Substitutions in a minibinder against a YceI family protein

The target is a YceI family protein from Bacteroidota.

Target sequence: MPTFSTKECAWAHVSITVLGRTIVGLRGFEFKKTIEKEHLYAAGDKPIDIQSGNQKFEGNLKLLKFEVDMLNDAAVNSNYADILEVPHDLIVITCDYKKKDNDPTRTITVSGVAFTELTMTMEQNAKMTEVTLPLLAMNIEYKN

Starting binder sequence: SEELYEFMERAYERVVELKKEGKREEFEELVEEIREVFKEFGLENSLMLRAFIDNVRFKFDSN

Co-folded model of the target and the binder:
Amino acid sequence: MPTFSTKECAWAHVSITVLGRTIVGLRGFEFKKTIEKEHLYAAGDKPIDIQSGNQKFEGNLKLLKFEVDMLNDAAVNSNYADILEVPHDLIVITCDYKKKDNDPTRTITVSGVAFTELTMTMEQNAKMTEVTLPLLAMNIEYKN
Amino acid sequence: SEELYEFMERAYERVVELKKEGKREEFEELVEEIREVFKEFGLENSLMLRAFIDNVRFKFDSN
């Protein structure tokens, strides 16, 4: 799957869990898989194949500030300074979603997650704080 | 909605204040206020409410 985002699902049908906690202050997310592709040539000027190179798994979560505080608390409780310092093999993000009430639940599992940046931005006239947590992952899987 | 998210931010800030002062009775009153506000948005039986309540209880009870 190239990219999955909140614009493709109704919010009432999305559940995201990080470090065993359900994220309720979620304002957005994106999970993206990229595979490098190259043409293979032999004699002649037309390709004879398309070869796959490295895969890249990346994304972000857009959270209310208190959710970031909760994630950092969880990291500290596990003896890490903050969420950025938690080793990637310890973090899995599970996104359960439905497109409609009667559809079966679908799950995206983002495994081996490393959060890479923590940036707080507060606009002078904003009533709440939104934080974007960019991430890299070792894999993204889909189960029907 | 933006209105509910704004409430959740304020409620969380209040949980932090009540934790600092050790005011458990007032914290339990806040939990009931959270339930009532979510009910106004039609979310009284939602996973969102249950998870938010669990989160604020975790925060209040942490060291």
């Amino acid at each position: 799957m190239p990219t999955f985002s909140t614009k493709e699902c109704a919010w009432a049908h999305v559940s995201i869990t990080v470090l065993g906690r359900t994220i309720v202050g979620l304002r957005g997310f994106e999970f993206k898989k990229t595979i490098e592709k190259e043409h293979l040539y032999a004699a002649g000027d037309k390709p004879i194949d398309i070869q796959s190179g490295n895969q890249k798994f990346e994304g972000n979560l857009k959270l209310l500030k208190f959710e970031v505080d909760m994630l950092n608390d969880a990291a500290v409780n596990s003896n890490y300074a903050d969420i950025l310092e938690v080793p990637h093999d310890l973090i899995v993000i599970t996104c359960d979603y439905k497109k409609k009430d009667n559809d079966p639940t679908r799950t995206i599992t983002v495994s081996g997650v490393a959060f890479t940046e923590l940036t707080m931005t507060m606009e002078q006239n904003a009533k709440m704080t939104e934080v974007t947590l960019p991430l890299l992952a070792m894999n993204i899987e889909y189960k029907n | 909605s933006e209105e509910l998210y704004e409430f959740m931010e304020r409620a969380y800030e209040r949980v932090v204040e009540l934790k600092k002062e050790g005011k458990r009775e007032e914290f339990e009153e806040l939990v009931e206020e959270i339930r009532e506000v979510f009910k106004e948005f039609g979310l009284e039986n939602s996973l969102m409410l249950r998870a938010f309540i669990d989160n604020v209880r975790f925060k209040f009870d942490s060291n």

All structures here are computed rather than measured, so every effect on binding is a prediction.

Q: What does E2I+F52I do to the starting binder, the first reference?

A: The predicted effect is negative. Binder E2 forms a salt bridge with target R27, and binder F52 rests against target V24 and F66. Isoleucine offers neither the charge nor the broad ring, and the variant cannot be placed reliably. Either substitution could be responsible.

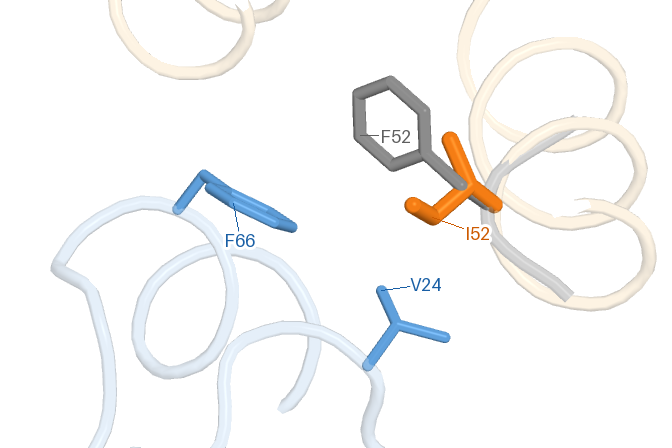
F52I near target V24 and F66, overlaid on the earlier pose, with the old side chain gray, the new one orange and target residues blue. Dashes in these pictures mark polar contacts in a single prediction; a bond that most other predictions lack is treated as absent in the text.

Q: How does Y5Q, in the binder's first helix, fare?

A: It is predicted to boost binding and becomes the reference. The tyrosine hydrogen-bonds to the backbone of target L26 and lies against R27, L64 and M128. Glutamine stays against L64 and hydrogen-bonds to R27. Elsewhere, binder Y12, M48 and D54 gain contacts with target D73, L26 and R21 respectively, while binder E9, F52 and K59 give some up. A slimmer, flexible side chain may let the helices settle more favorably.

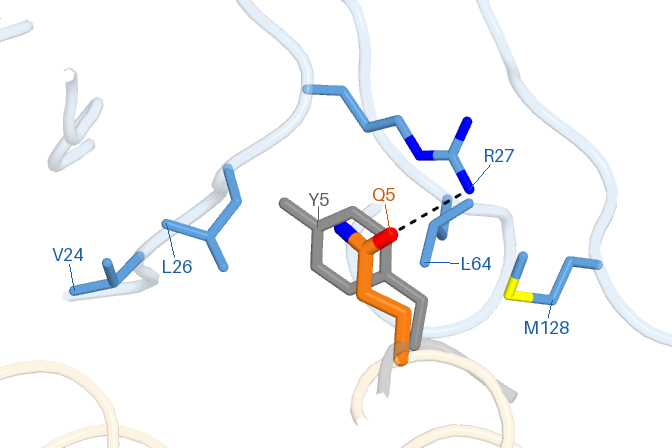
Y5Q with target V24, L26, R27, L64 and M128.

Q: What comes of A51V, in the third helix?

A: Predicted binding is greatly reduced. Binder A51 only grazes target T22 and V24, yet with valine there is no dependable placement. The branched side chain may crowd a close approach, and it also suits a helix less well than alanine.

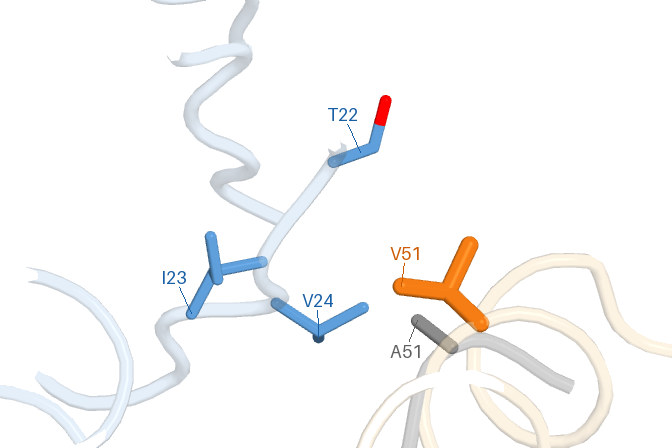
A51V beside target T22, I23 and V24.

Q: And A51E at the same position?

A: This is a poorer predicted binder, with a shifted pose. Instead of brushing target T22 and V24, the new side chain meets L64, F66 and M128 and hydrogen-bonds to the backbone of F66 and T129. Binder E9 leaves target M128, and binder D54 loses its bonds to target R21. The glutamate probably does not fit the original arrangement, and its new contacts do not compensate.

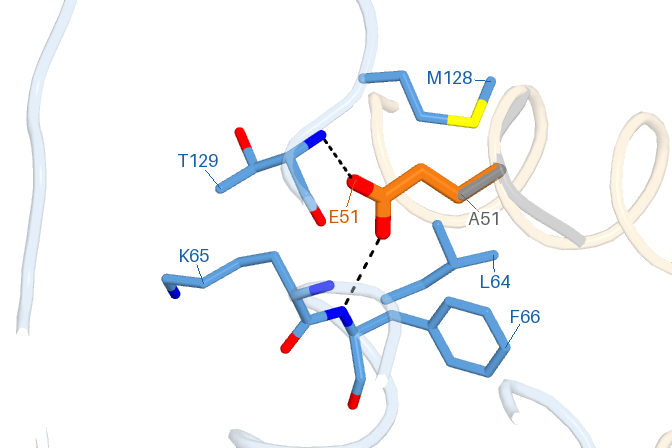
A51E with target L64, K65, F66, M128 and T129, the old binder overlaid on the new pose.

Q: What happens with E9W+Y12Q?

A: The pair is far inferior by the score and yields no trustworthy pose. Binder E9 lies against target F66 and M128, hydrogen-bonding to the M128 backbone. Binder Y12 covers target F66 and M70 and hydrogen-bonds to D73. Tryptophan may be too bulky, or glutamine a poor replacement for the ring.

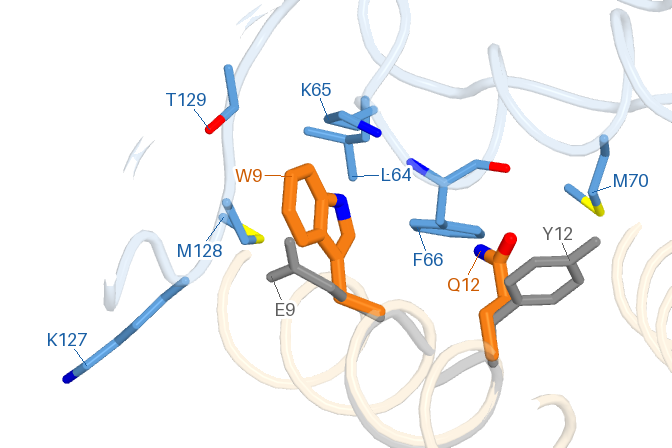
E9W+Y12Q overlaid on the earlier pose, near target residues including F66, M70 and M128.

Q: How does M48L+N55A compare with the reference?

A: It is predicted to diminish binding sharply, leaving the placement uncertain. Binder M48 sits against target V24 and L26, and leucine keeps that nonpolar character. Binder N55 hydrogen-bonds to target R21 and the T22 backbone and touches M70. Alanine cannot make those side-chain bonds, so it is the likelier cause, though it is not tested alone.

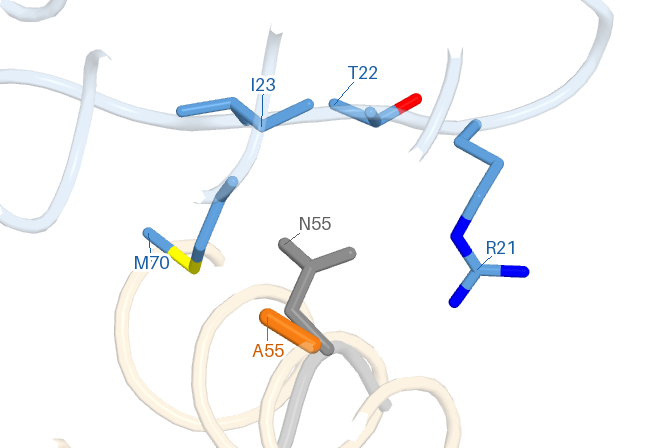
N55A overlaid on the earlier pose, with target R21, T22, I23 and M70.

Q: What about M48R+A51H?

A: The predicted effect is strongly negative, and no convincing complex emerges. Arginine brings a charge where binder M48 meets nonpolar target V24 and L26. Histidine adds a ring where binder A51 skims target T22 and V24. Both are plausible mismatches.

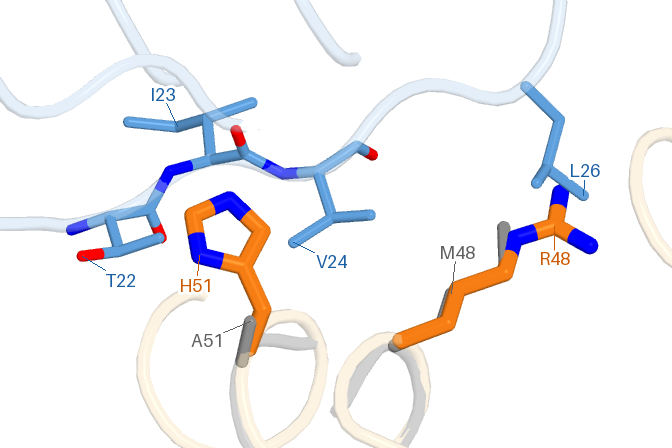
M48R+A51H overlaid on the earlier pose, with target T22, I23, V24 and L26.

Q: What is the effect of E9D?

A: Predicted binding is much reduced, with no well-defined pose. Aspartate keeps the charge but is one methylene shorter. Binder E9 touches target F66 and M128 and reaches the M128 backbone, so its length appears to matter. Aspartate's weaker preference for helices could also contribute.

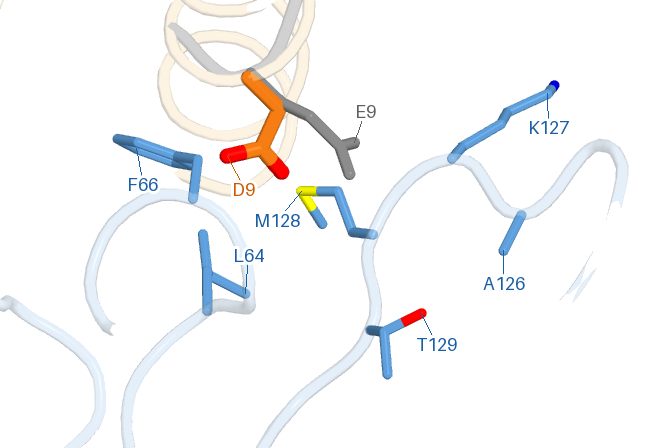
E9D overlaid on the earlier pose, near target residues including L64, F66 and M128.

Q: Where does Q5D+Y12V leave the design?

A: It is a much poorer predicted binder that cannot be positioned with confidence. Aspartate could in principle pair with target R27, but may fall short of where binder Q5 reaches R27 and L64. Valine lacks both the ring that binder Y12 sets against target F66 and M70 and the hydroxyl that bonds to D73.

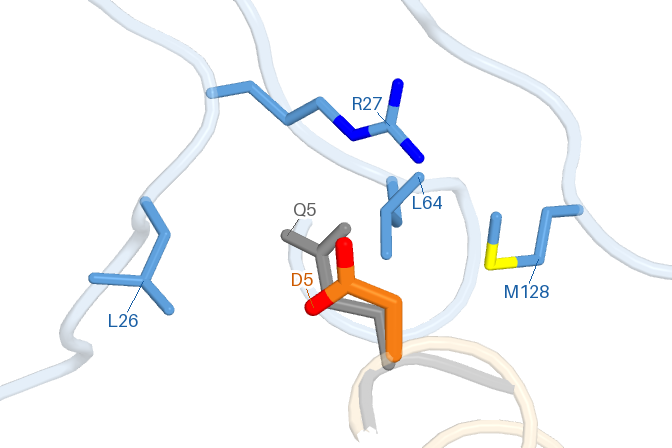
Q5D overlaid on the earlier pose, with target L26, R27, L64 and M128.

Q: What follows from F58E+K59Y, toward the end of the third helix?

A: This step is far inferior by the score, and its pose is unresolved. Binder F58 lies across target R21, D73, A74 and N77, while binder K59 forms a salt bridge with D73. Together the substitutions put a negative charge near that aspartate and remove its positive partner, a plausibly unfavorable combination.

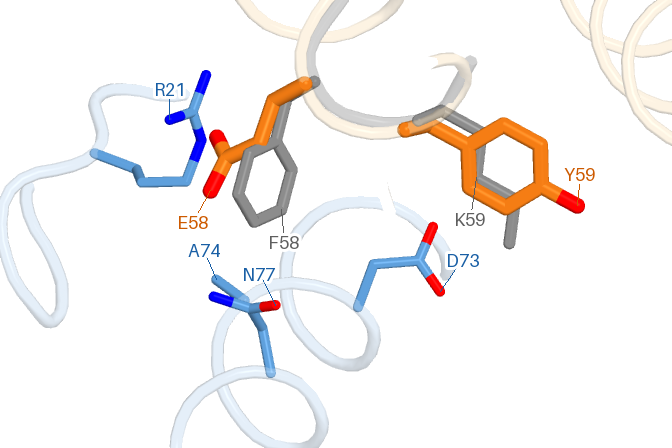
F58E+K59Y overlaid on the earlier pose, with target R21, D73, A74 and N77.

Q: How does D54R+F58K do?

A: It is predicted to diminish binding greatly, without a reliable placement. Binder D54 holds target R21 through a salt bridge and a hydrogen bond from its own backbone, and binder F58 leans on the same arginine. Two positive side chains here may repel R21, and the ring is lost too.

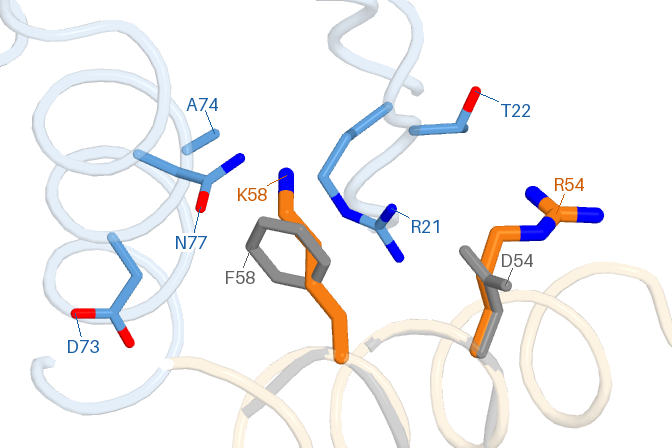
D54R+F58K overlaid on the earlier pose, with target R21, T22, D73, A74 and N77.

Q: And D54E+F58Y at those same positions?

A: Predicted binding is again heavily reduced, and the pose is in doubt. Glutamate keeps the charge that pairs with target R21, and tyrosine keeps the ring that faces R21, D73, A74 and N77. The contacts do not explain so large a drop, though the site may lack room for an extra methylene or hydroxyl.

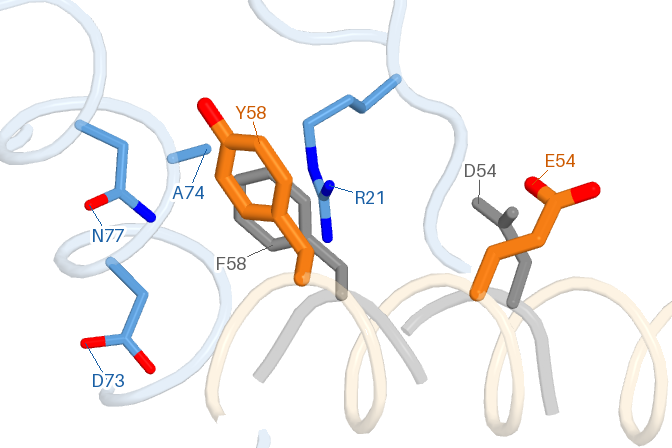
D54E+F58Y with target R21, D73, A74 and N77.

Q: What does Q5M+M48L bring?

A: Predicted binding is improved, and both substitutions enter the reference. Methionine at binder position 5 gives up the hydrogen bond to target R27 but adds L26 and M128 to its contact with L64. Binder L48 meets target V24 and L26, as M48 does. Better nonpolar packing may explain the gain, but neither substitution can be credited alone. Leucine's acceptance here adds to the suspicion of N55A in the earlier pair.

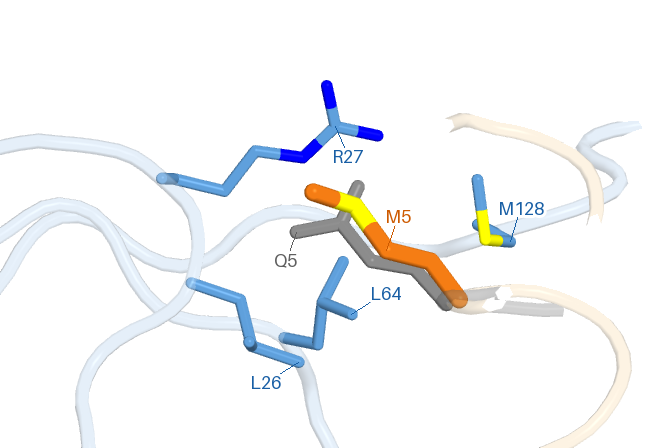
Q5M with target L26, R27, L64 and M128.

Q: What is the result of L47K+A51S?

A: The predicted effect is strongly negative, with no settled pose. Binder L47 rests on target V24, and binder A51 lightly touches T22 and V24. Both replacements make the surface facing that valine more polar, which may be unfavorable.

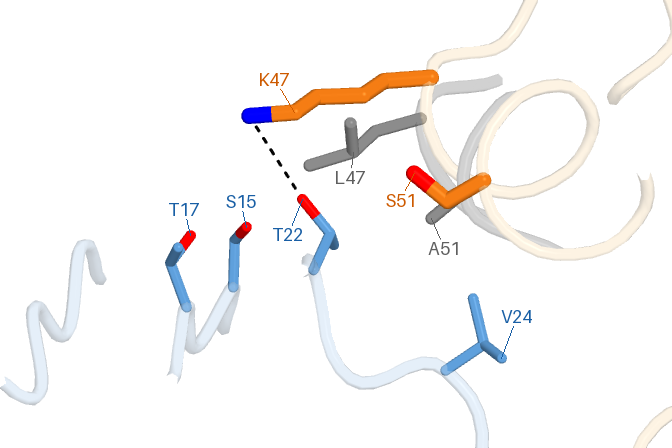
L47K+A51S with target S15, T17, T22 and V24.

Q: How does D54N+N55S turn out?

A: It is a far poorer predicted binder whose placement is unreliable. Asparagine removes the charge that binder D54 presents to target R21. Serine may be too short to reproduce the bonds from binder N55 to target R21 and the T22 backbone, or its contact with M70.

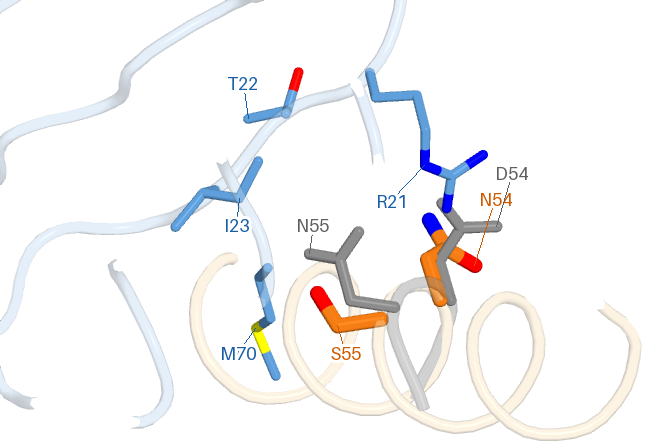
D54N+N55S overlaid on the earlier pose, with target R21, T22, I23 and M70.

Q: What does L47K do on its own?

A: Predicted binding is greatly reduced. Leucine touches target V24, whereas lysine finds no lasting partner. Binder A51 and F52 gain contact with target T22 and V24 respectively, but binder E9 leaves target F66, binder Y12 loses its bond to target D73, and binder D54 loses its backbone bond to target R21. L47K thus suffices for a large drop in this background, leaving the effect of A51S unknown.

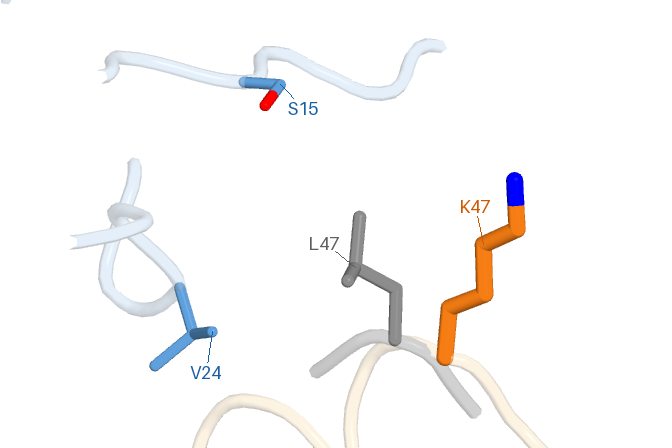
L47K near target S15 and V24.

Q: What about M5Q+L47K?

A: The pair is superior by the score and becomes the reference. Binder Q5 keeps methionine's contacts with target L26, L64 and M128 and restores the hydrogen bond to R27. Binder K47 only brushes target H13 and V24, where leucine rested on V24. This variant differs from the previous step only at position 5, so glutamine makes the difference when K47 is present, perhaps by anchoring the first helix. Whether lysine itself helps alongside Q5 is untested.

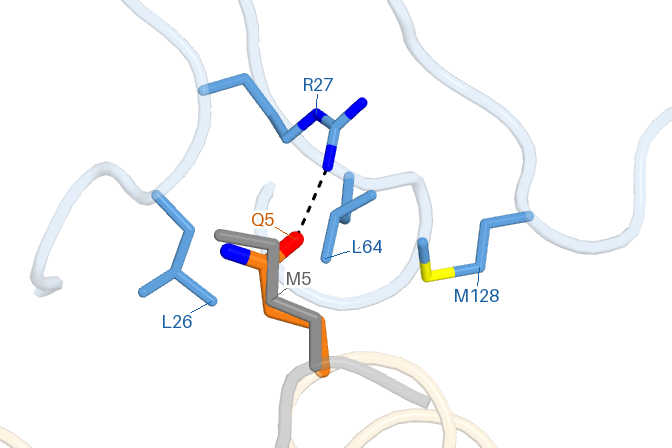
M5Q with target L26, R27, L64 and M128.

Q: What happens with E2D?

A: Predicted binding is essentially unchanged, and the reference keeps E2. Aspartate preserves the salt bridge to target R27 and drops the contact with M128, suggesting that charge matters more than length here.

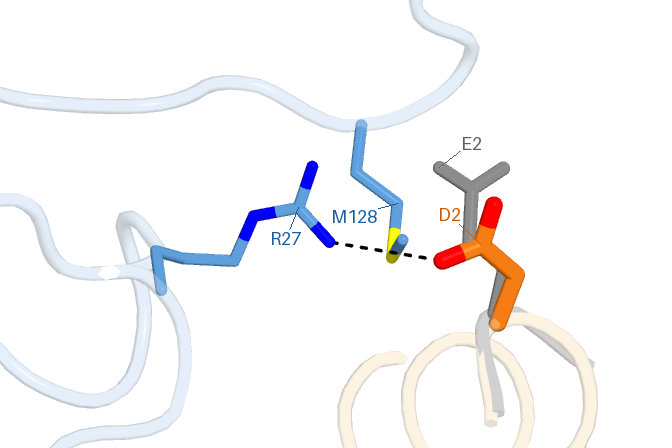
E2D with target R27 and M128.

The best design overall comes from the M5Q+L47K step and carries Y5Q+L47K+M48L relative to the start. It is a far better predicted binder, with a confidently modeled interface.

Final binder sequence: SEELQEFMERAYERVVELKKEGKREEFEELVEEIREVFKEFGLENSKLLRAFIDNVRFKFDSN

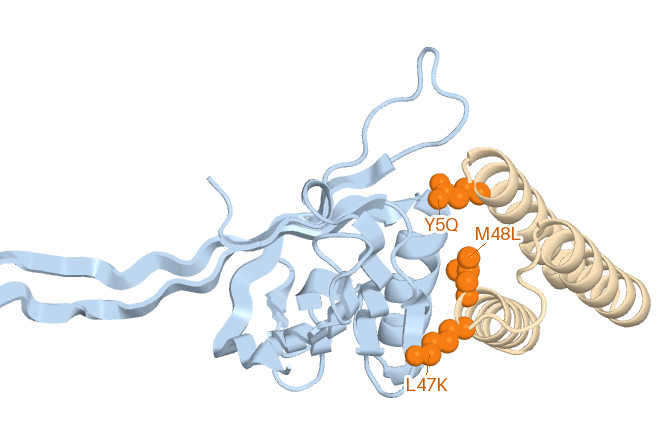
The final complex, with the target pale blue, the binder pale orange and side chains that differ from the start as orange spheres.

Q: What does this target want from a binder?

A: The predictions favor two helices that cover a nonpolar patch, formed by target V24, L26, L64, F66, M70 and M128, and pair with the charged residues around it.

On the binder's first helix, they favor an acid of either length at position 2 for target R27, and glutamine at 5 to combine packing with a hydrogen bond to R27. Position 9 prefers glutamate to aspartate, beside target F66 and M128. Binder Y12 supplies a ring for target F66 and M70 and a hydroxyl for D73. Binder E6 and M8 add contacts but are never varied.

On the binder's third helix, they favor a nonpolar side chain such as leucine at 48, small alanine at 51, and F52 against target F66 and M70. Binder D54, N55 and F58 surround target R21, and binder K59 pairs with target D73. Support for the binder residues at 12, 48, 52, 54, 55, 58 and 59 comes only from contacts and paired substitutions, so their individual importance is less certain.

The predictions argue against enlarging binder position 51, shortening 9, or disturbing the group around target R21, even conservatively. They also warn against judging a substitution apart from its background: binder K47 fares badly with M5, yet belongs to the best predicted design with Q5.